The target is a putative nickel-responsive regulator from Pseudomonadota.

Target sequence: MQRITITMDDDLVETLDQLSARRGYHNRSEALRDIVRTALAQEATGDNQQQGFAVLSYVYEHEKRDLASRIVSAQHHHHDLSVATLHVHINHDDCLEIAVLKGQMGEIQHFADDVTSQRGVRHGHLQCLPIDEHTELHHPHHGEHSH

Starting minibinder: GRYPDRRRVPARIRRRDREEPVEVDIERDGDTLKVTFRWRGRTQEVERPADDAASAALAFAAFVIRQ

Here is the predicted structure of the unmutated complex.
């Protein structure tokens, strides 16, 4: 067992303490260990080459034309990941975009990072989508099961 | 009676570098949101908890994938 010492901004410590109280952690070390363990488990279970669907959502100011152009360019650079994008005007200045993505999970993650790293993009969130594609149901029987 | 508690949200969908309008209606009934998507003559209705902001994104994704 190793002991480590870290320095954190006061605001981050306060946030950690609020989370700890909400979740019933006994101390900061317990809270930090759980957060780190969860983050590492998510990294270890990712399959970057697995095909799948994902949903990327984010908010940006629509009147900033160069930002909109950079977002479109990011989508074009990662061609064919985007199945469809919904553009929603959530208020006078802001658009919410919801992008449905299909492809290798590693490429999807890279695309999401490219979009959400753009200056002016806020509230970026990527979610893997547990979607059942329609498939014909069949039973491995010798030809006798036909209708 | 009152108007139905429904809001039409201005929305557009982009596919293959083409953009077209999509109708998105959100109807709130207490703790439940009913979201209706209408696109290319097809309709998808889903009900989600009102405090789940991610549910609209998931409902839209399911609607698009089923096309």

Every structure and outcome here was computed rather than measured, so the effects on binding are informed guesses.

## Mutant 1: A53Y

We begin in the binder's helix, where A53 had no steady contact with the target. Swapping it for tyrosine was predicted to stabilize the complex, and this mutant became the reference, the design that later mutants were built on and compared with.

Y53 lay against the target's I90 and L96, so the ring probably covered a hydrophobic patch beyond alanine's reach. Elsewhere, binder A11, R12 and F37 picked up contacts with target V88, H87 and L86, respectively.

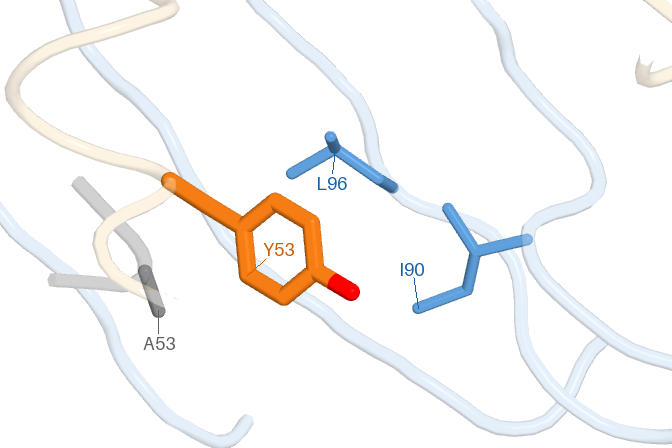
A53Y beside target I90 and L96, with the old binder laid onto the new pose, the old side chain gray, the new one orange and target residues blue. Throughout, dashed lines are the polar contacts of just the one model drawn; the discussion ignores those that don't recur across predictions.

## Mutant 2: R12M+V22K

R12, in the binder's first strand, rested against target H87 and hydrogen-bonded to it backbone to backbone. V22, in a loop, grazed target L86. Together the swaps were predicted to destabilize the complex, so the reference stayed.

M12 kept both interactions with H87, while K22 lost touch with the target. Contacts shifted elsewhere too: binder R14 gained a salt bridge to target E97, but binder V9, R15 and A54 lost contacts. Lysine may have been a poor neighbor for L86, though neither swap was tested alone.

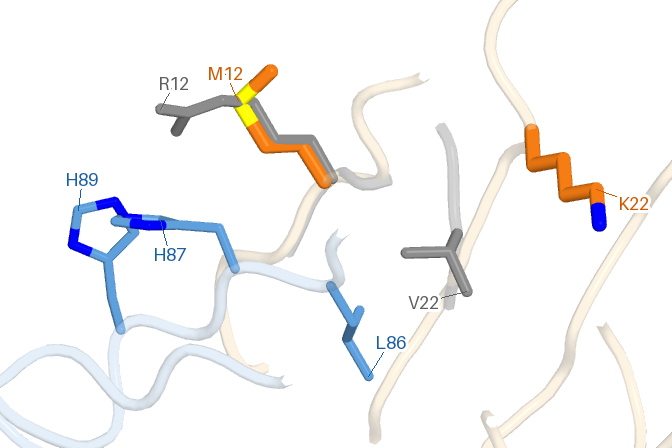
R12M+V22K, with target L86, H87 and H89.

## Mutant 3: R14Y+A61F+R66T

On the binder's first strand, R14 paired with the backbone of target T85. In the helix, A61 sat against target V55 and V100, and R66 had no regular partner. The prediction was a severe destabilization, and we kept the reference.

No reliable binding pose emerged. Phenylalanine may have been too large for the space alanine occupied, but with three swaps at once that remains a guess.

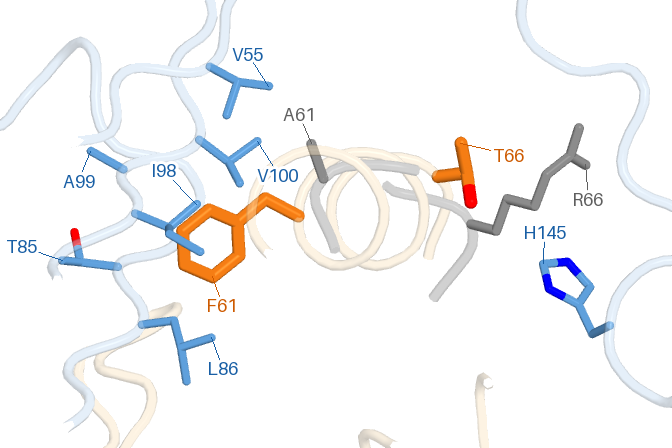
A61F and R66T laid onto the earlier design's pose, with target residues including V55, I98 and V100.

## Mutant 4: P10H+V64F

P10, just before the binder's first strand, leaned on target H89 and shared a backbone hydrogen bond with it. V64, in the helix, brushed target V83 and A84. This pair was predicted to destabilize the complex greatly and was dropped.

The binder could not be placed with any certainty. Losing proline might have loosened the approach to the strand, or phenylalanine might have crowded the helix against the target.

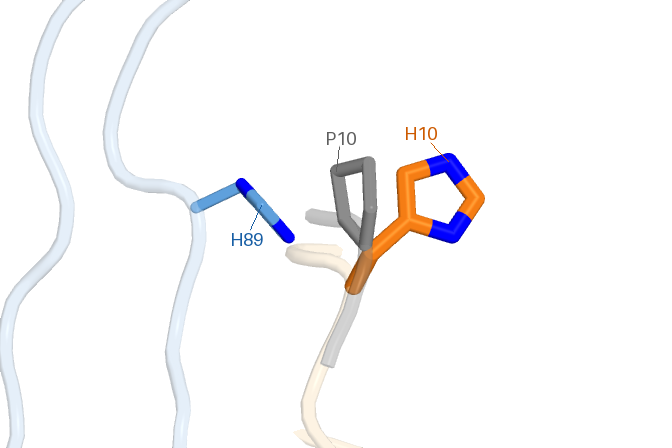
P10H beside target H89.

## Mutant 5: F37R

F37, in the binder's fourth strand, lay against target L86. Arginine here was predicted to destabilize the complex, and phenylalanine stayed.

R37 only skimmed L86. Because this was a single swap, the reading is fairly direct: a flexible, charged side chain probably covered the leucine less well than an aromatic ring.

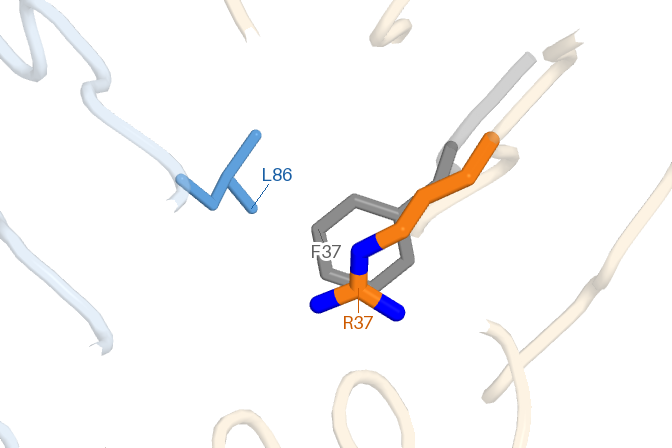
F37R beside target L86.

## Mutant 6: A11M+R12S+F37I

Binder A11, in the first strand, touched target V88. Its neighbor R12 paired with and rested on target H87, while F37 covered target L86. Changing all three strongly destabilized the modelled complex, so none was carried forward.

There was no trustworthy pose to inspect. Methionine may have overfilled the space beside V88, although the other swaps could also have cost contact along that target strand.

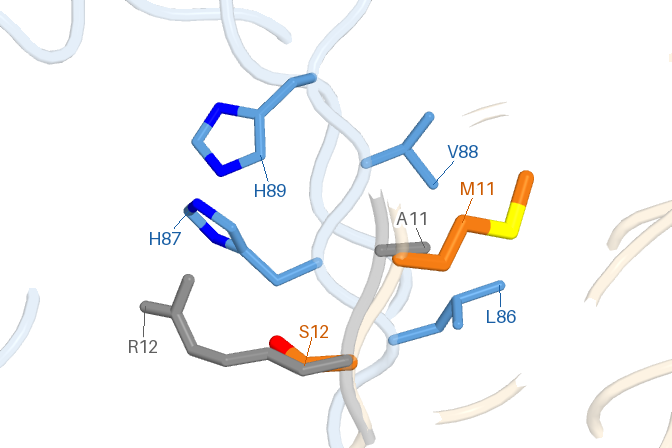
A11M and R12S, with target L86, H87, V88 and H89.

## Mutant 7: R15S

Farther along the binder's first strand, R15 lay against target A84. Serine was predicted to leave stability about the same, and the reference held.

S15 made only glancing contact with target V83 and A84, and binder I65 lost its contact with target V100. Apparently the arginine's length and charge contributed little here.

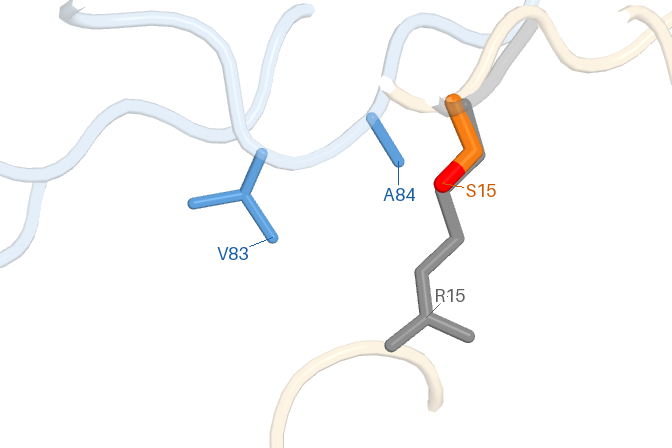
R15S beside target V83 and A84.

## Mutant 8: R14S

Binder R14 met target T85 through a backbone hydrogen bond. With serine in its place, predicted stability hardly moved, so we stayed with the reference.

S14 preserved that bond and added one to target H87. Binder V24 gained contact with target V88, while binder A61 lost target V100. Strands pair through their main chains, which probably explains why the arginine was dispensable. Notice that an extra hydrogen bond brought no net gain.

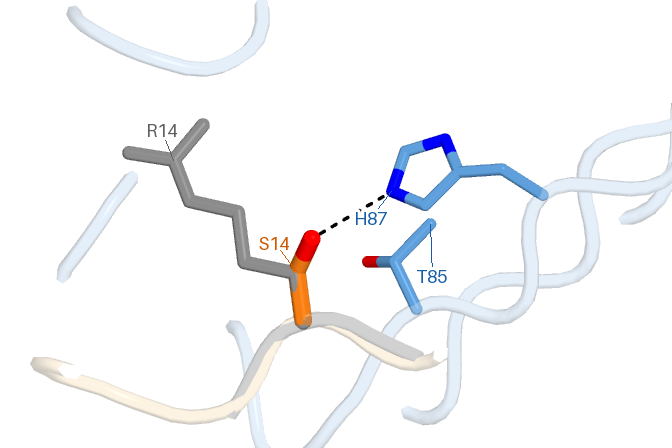
R14S beside target T85 and H87.

## Mutant 9: A11V+A54T

Binder A11 sat against target V88. A54, in the helix, touched target H125 and made a hydrogen bond from its backbone to target Q127. These modest enlargements were predicted to destabilize the complex sharply, and both were discarded.

No dependable pose was found. Valine and threonine both branch close to the backbone, which can be awkward in a tight space. Position 11 had also been enlarged in mutant 6, making it a suspect, though not yet an isolated one.

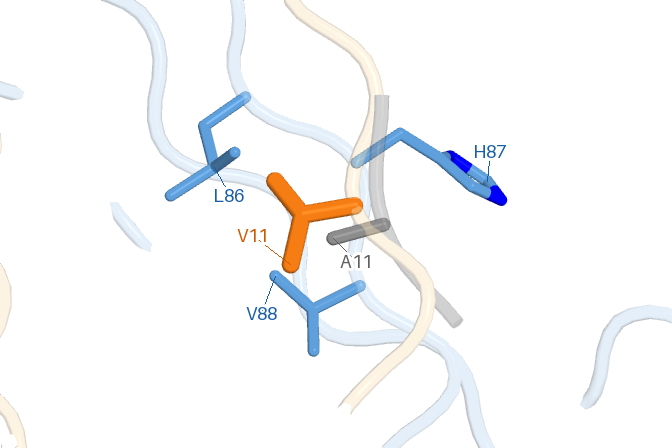
A11V laid onto the earlier design's pose, with target L86, H87 and V88.

## Mutant 10: L58Q

L58, in the binder's helix, contacted target Q127 and L129. Glutamine made essentially no difference to the predicted stability and was not adopted.

Q58 still lay against Q127 but no longer against L129, and binder A54 lost its hydrogen bond to Q127. This position seemed to accept a polar side chain, perhaps because its main partner was itself polar.

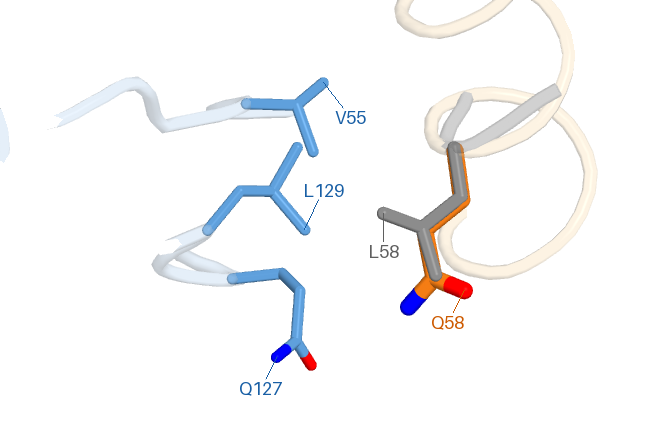
L58Q, with target V55, Q127 and L129.

## Mutant 11: R14T+A54P

Here the swaps fell on binder R14, paired with the backbone of target T85, and binder A54, which touched target H125 and hydrogen-bonded to Q127. The combination was predicted to stabilize the complex and became the new reference.

T14 and P54 kept the same interactions as their predecessors, so contacts do not explain the gain. Threonine favors strands, and proline can suit the first turn of a helix. Either might have helped hold the binder in shape.

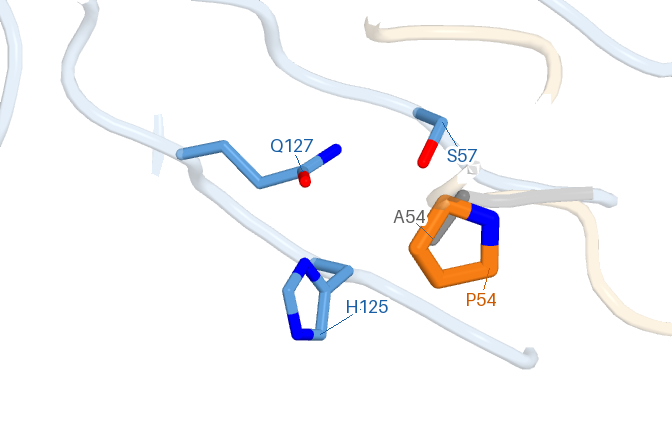
A54P, with target S57, H125 and Q127.

## Mutant 12: R12E+I65L

Binder R12 had both side-chain and backbone contact with target H87. I65, near the end of the helix, lay against target F53 and V100. The pair was predicted to destabilize the complex, and we set it aside.

E12 retained only the backbone bond, while L65 kept isoleucine's partners. Binder R16 gained hydrogen bonds to the backbones of target D80 and V83, but binder V9 and A61 lost contacts. The charge reversal was a plausible culprit, though it was not tested separately.

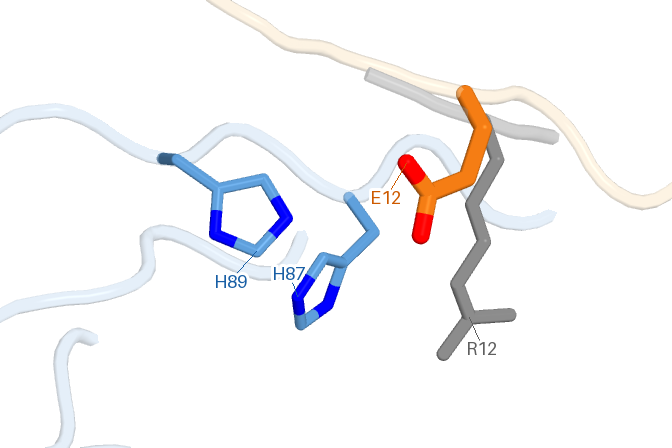
R12E beside target H87 and H89.

## Mutant 13: A11E

This time binder A11, against target V88, was changed on its own. Glutamate was predicted to cause a large destabilization, so alanine remained.

The binder again had no credible pose. A larger, charged group probably could not be accommodated against the valine. Methionine and valine at position 11 had accompanied similar collapses, consistent with a site that had little room to spare.

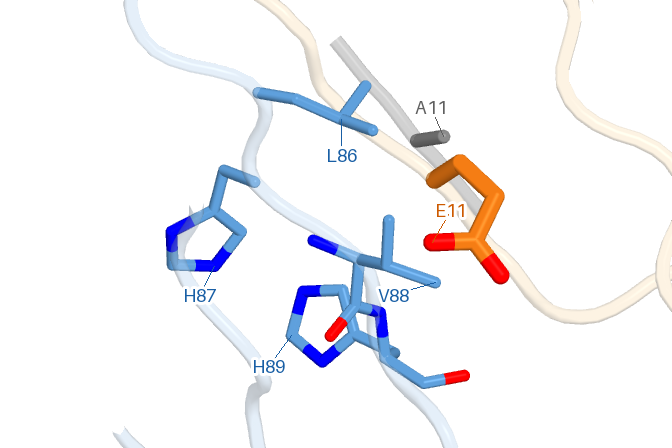
A11E laid onto the earlier design's pose, with target L86, H87, V88 and H89.

## Mutant 14: R12L+R15Y+L58R

On the binder's first strand, R12 paired with and leaned on target H87, and R15 now just grazed target V83. In the helix, L58 touched target Q127. Together these swaps were predicted to stabilize the complex, giving us a new reference.

L12 kept only the backbone bond to H87, Y15 lightly touched V83 and A84, and R58 hydrogen-bonded to Q127. Binder R16 also paired with the backbone of V83, while binder I13 traded target L86 for A84. The longer strand pairing and the new polar bond may have helped, but no single swap can take the credit.

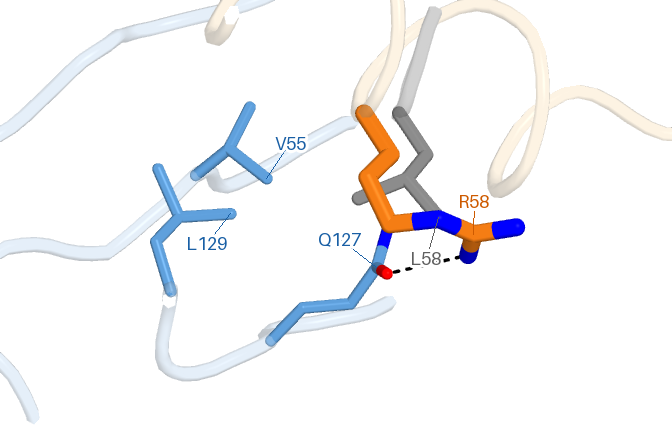
L58R, with target V55, Q127 and L129.

## Mutant 15: A56M+I65L

Both positions were in the binder's helix: A56 had no steady target contact, and I65 rested on target F53 and V100. The modelled complex was stabilized, and this mutant took over as the reference.

M56 reached target I98, L65 kept the same partners, and binder A57 gained contact with target V55. Methionine extending the hydrophobic interface is an attractive explanation, but the swaps were not separated. I65L had also appeared in mutant 12, with the opposite outcome, so its own contribution remained unclear.

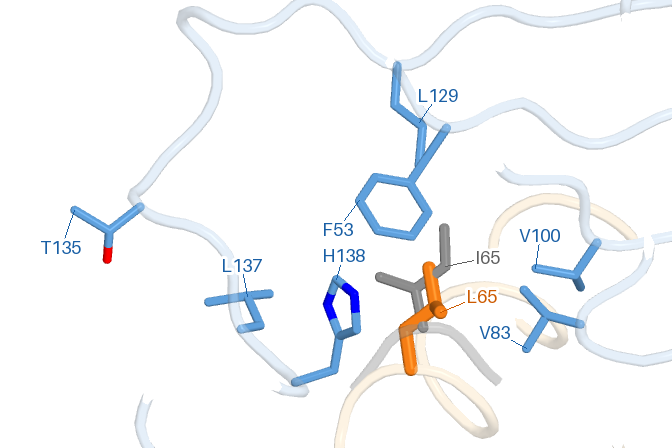
I65L, with target residues including F53, V83 and V100.

## Mutant 16: R66Q

R66, at the end of the binder's helix, had no lasting contact with the target. Glutamine left the predicted stability roughly unchanged, and the reference stood.

Q66 found no partner either, so this side chain probably had little role in the interface.

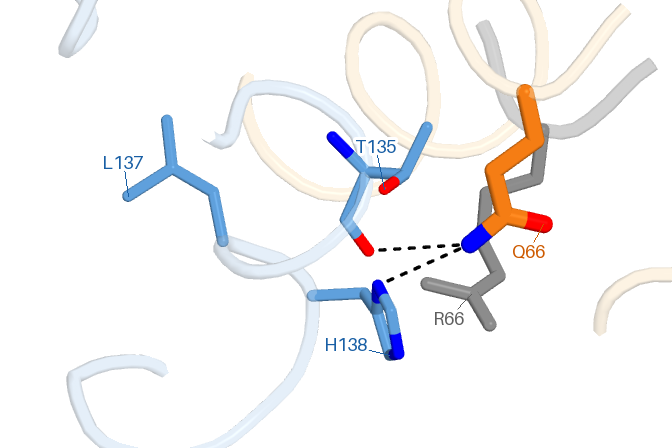
R66Q, with target T135, L137 and H138.

## Mutant 17: V9L

V9, in the loop leading into the binder's first strand, lay against target V88. Leucine was predicted to be about neutral, so we kept valine.

L9 touched the same residue. One aliphatic side chain apparently served as well as the other, and the extra carbon found nothing new to cover.

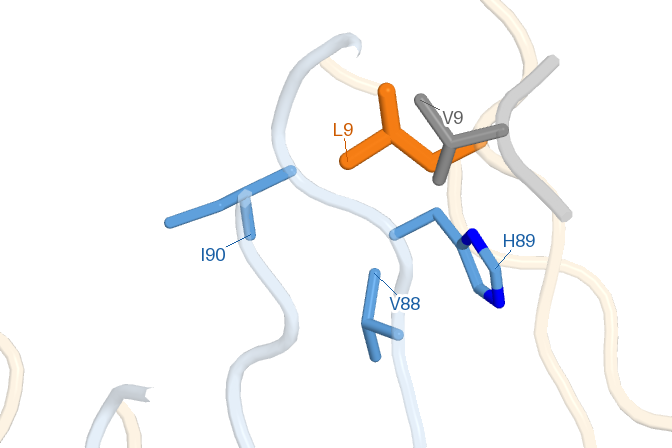
V9L, with target V88, H89 and I90.

## Mutant 18: R42K+A62I

Neither R42, in the binder's fifth strand, nor A62, in its helix, had a steady target contact. The prediction showed no appreciable change in stability, and the reference was retained.

K42 and I62 also stayed clear of the target. Binder A57 lost target V55, and binder R58 lost its contact and hydrogen bond with target Q127, suggesting that those interactions were not essential.

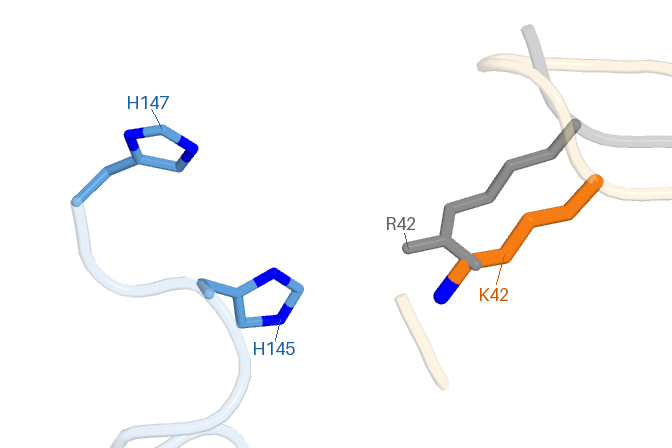
R42K, with target H145 and H147.

## What the predictions favor

The best design was mutant 15, carrying R12L+R14T+R15Y+A53Y+A54P+A56M+L58R+I65L. It was predicted to form a much more stable complex than the starting binder, with a confidently modelled interface.

Final sequence: GRYPDRRRVPALITYRDREEPVEVDIERDGDTLKVTFRWRGRTQEVERPADDYPSMARAFAAFVLRQ

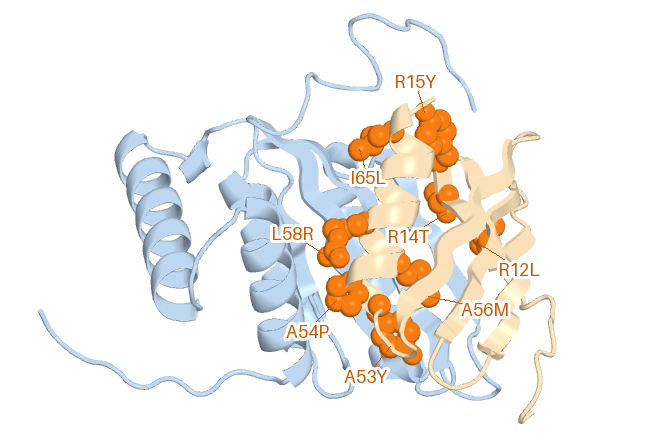
The whole final complex, with the target pale blue, the binder pale orange and side chains that differ from the start as orange spheres.

The predictions favored two features. The first was a strand running alongside the target's own, with binder P10, L12, T14 and R16 bonded to the backbones of target H89, H87, T85 and V83. Side chains at binder positions 12, 14 and 15 had some freedom. Position 11, against target V88, was best left as alanine, and position 37 preferred phenylalanine to arginine over target L86.

The second was a helix covering the hydrophobic face of the target's sheet. Binder Y53, reaching target V59, I90, L96 and H123, was the only swap shown to help on its own. Binder M56, F60 and L65 supplied larger nonpolar side chains across target I98, L86, V100 and F53, with small A57 and A61 close against target V55. Near target H125 and Q127, binder position 54 accepted proline and position 58 accepted polar side chains.

The predictions argued against putting charge on the hydrophobic contacts at binder positions 11 and 37. With less certainty, since those swaps came in combinations, they also argued against enlarging A11, A61 or V64, or replacing P10. What this target appeared to want was unbroken backbone pairing, nonpolar cover where there was room, and small side chains where the fit was already close.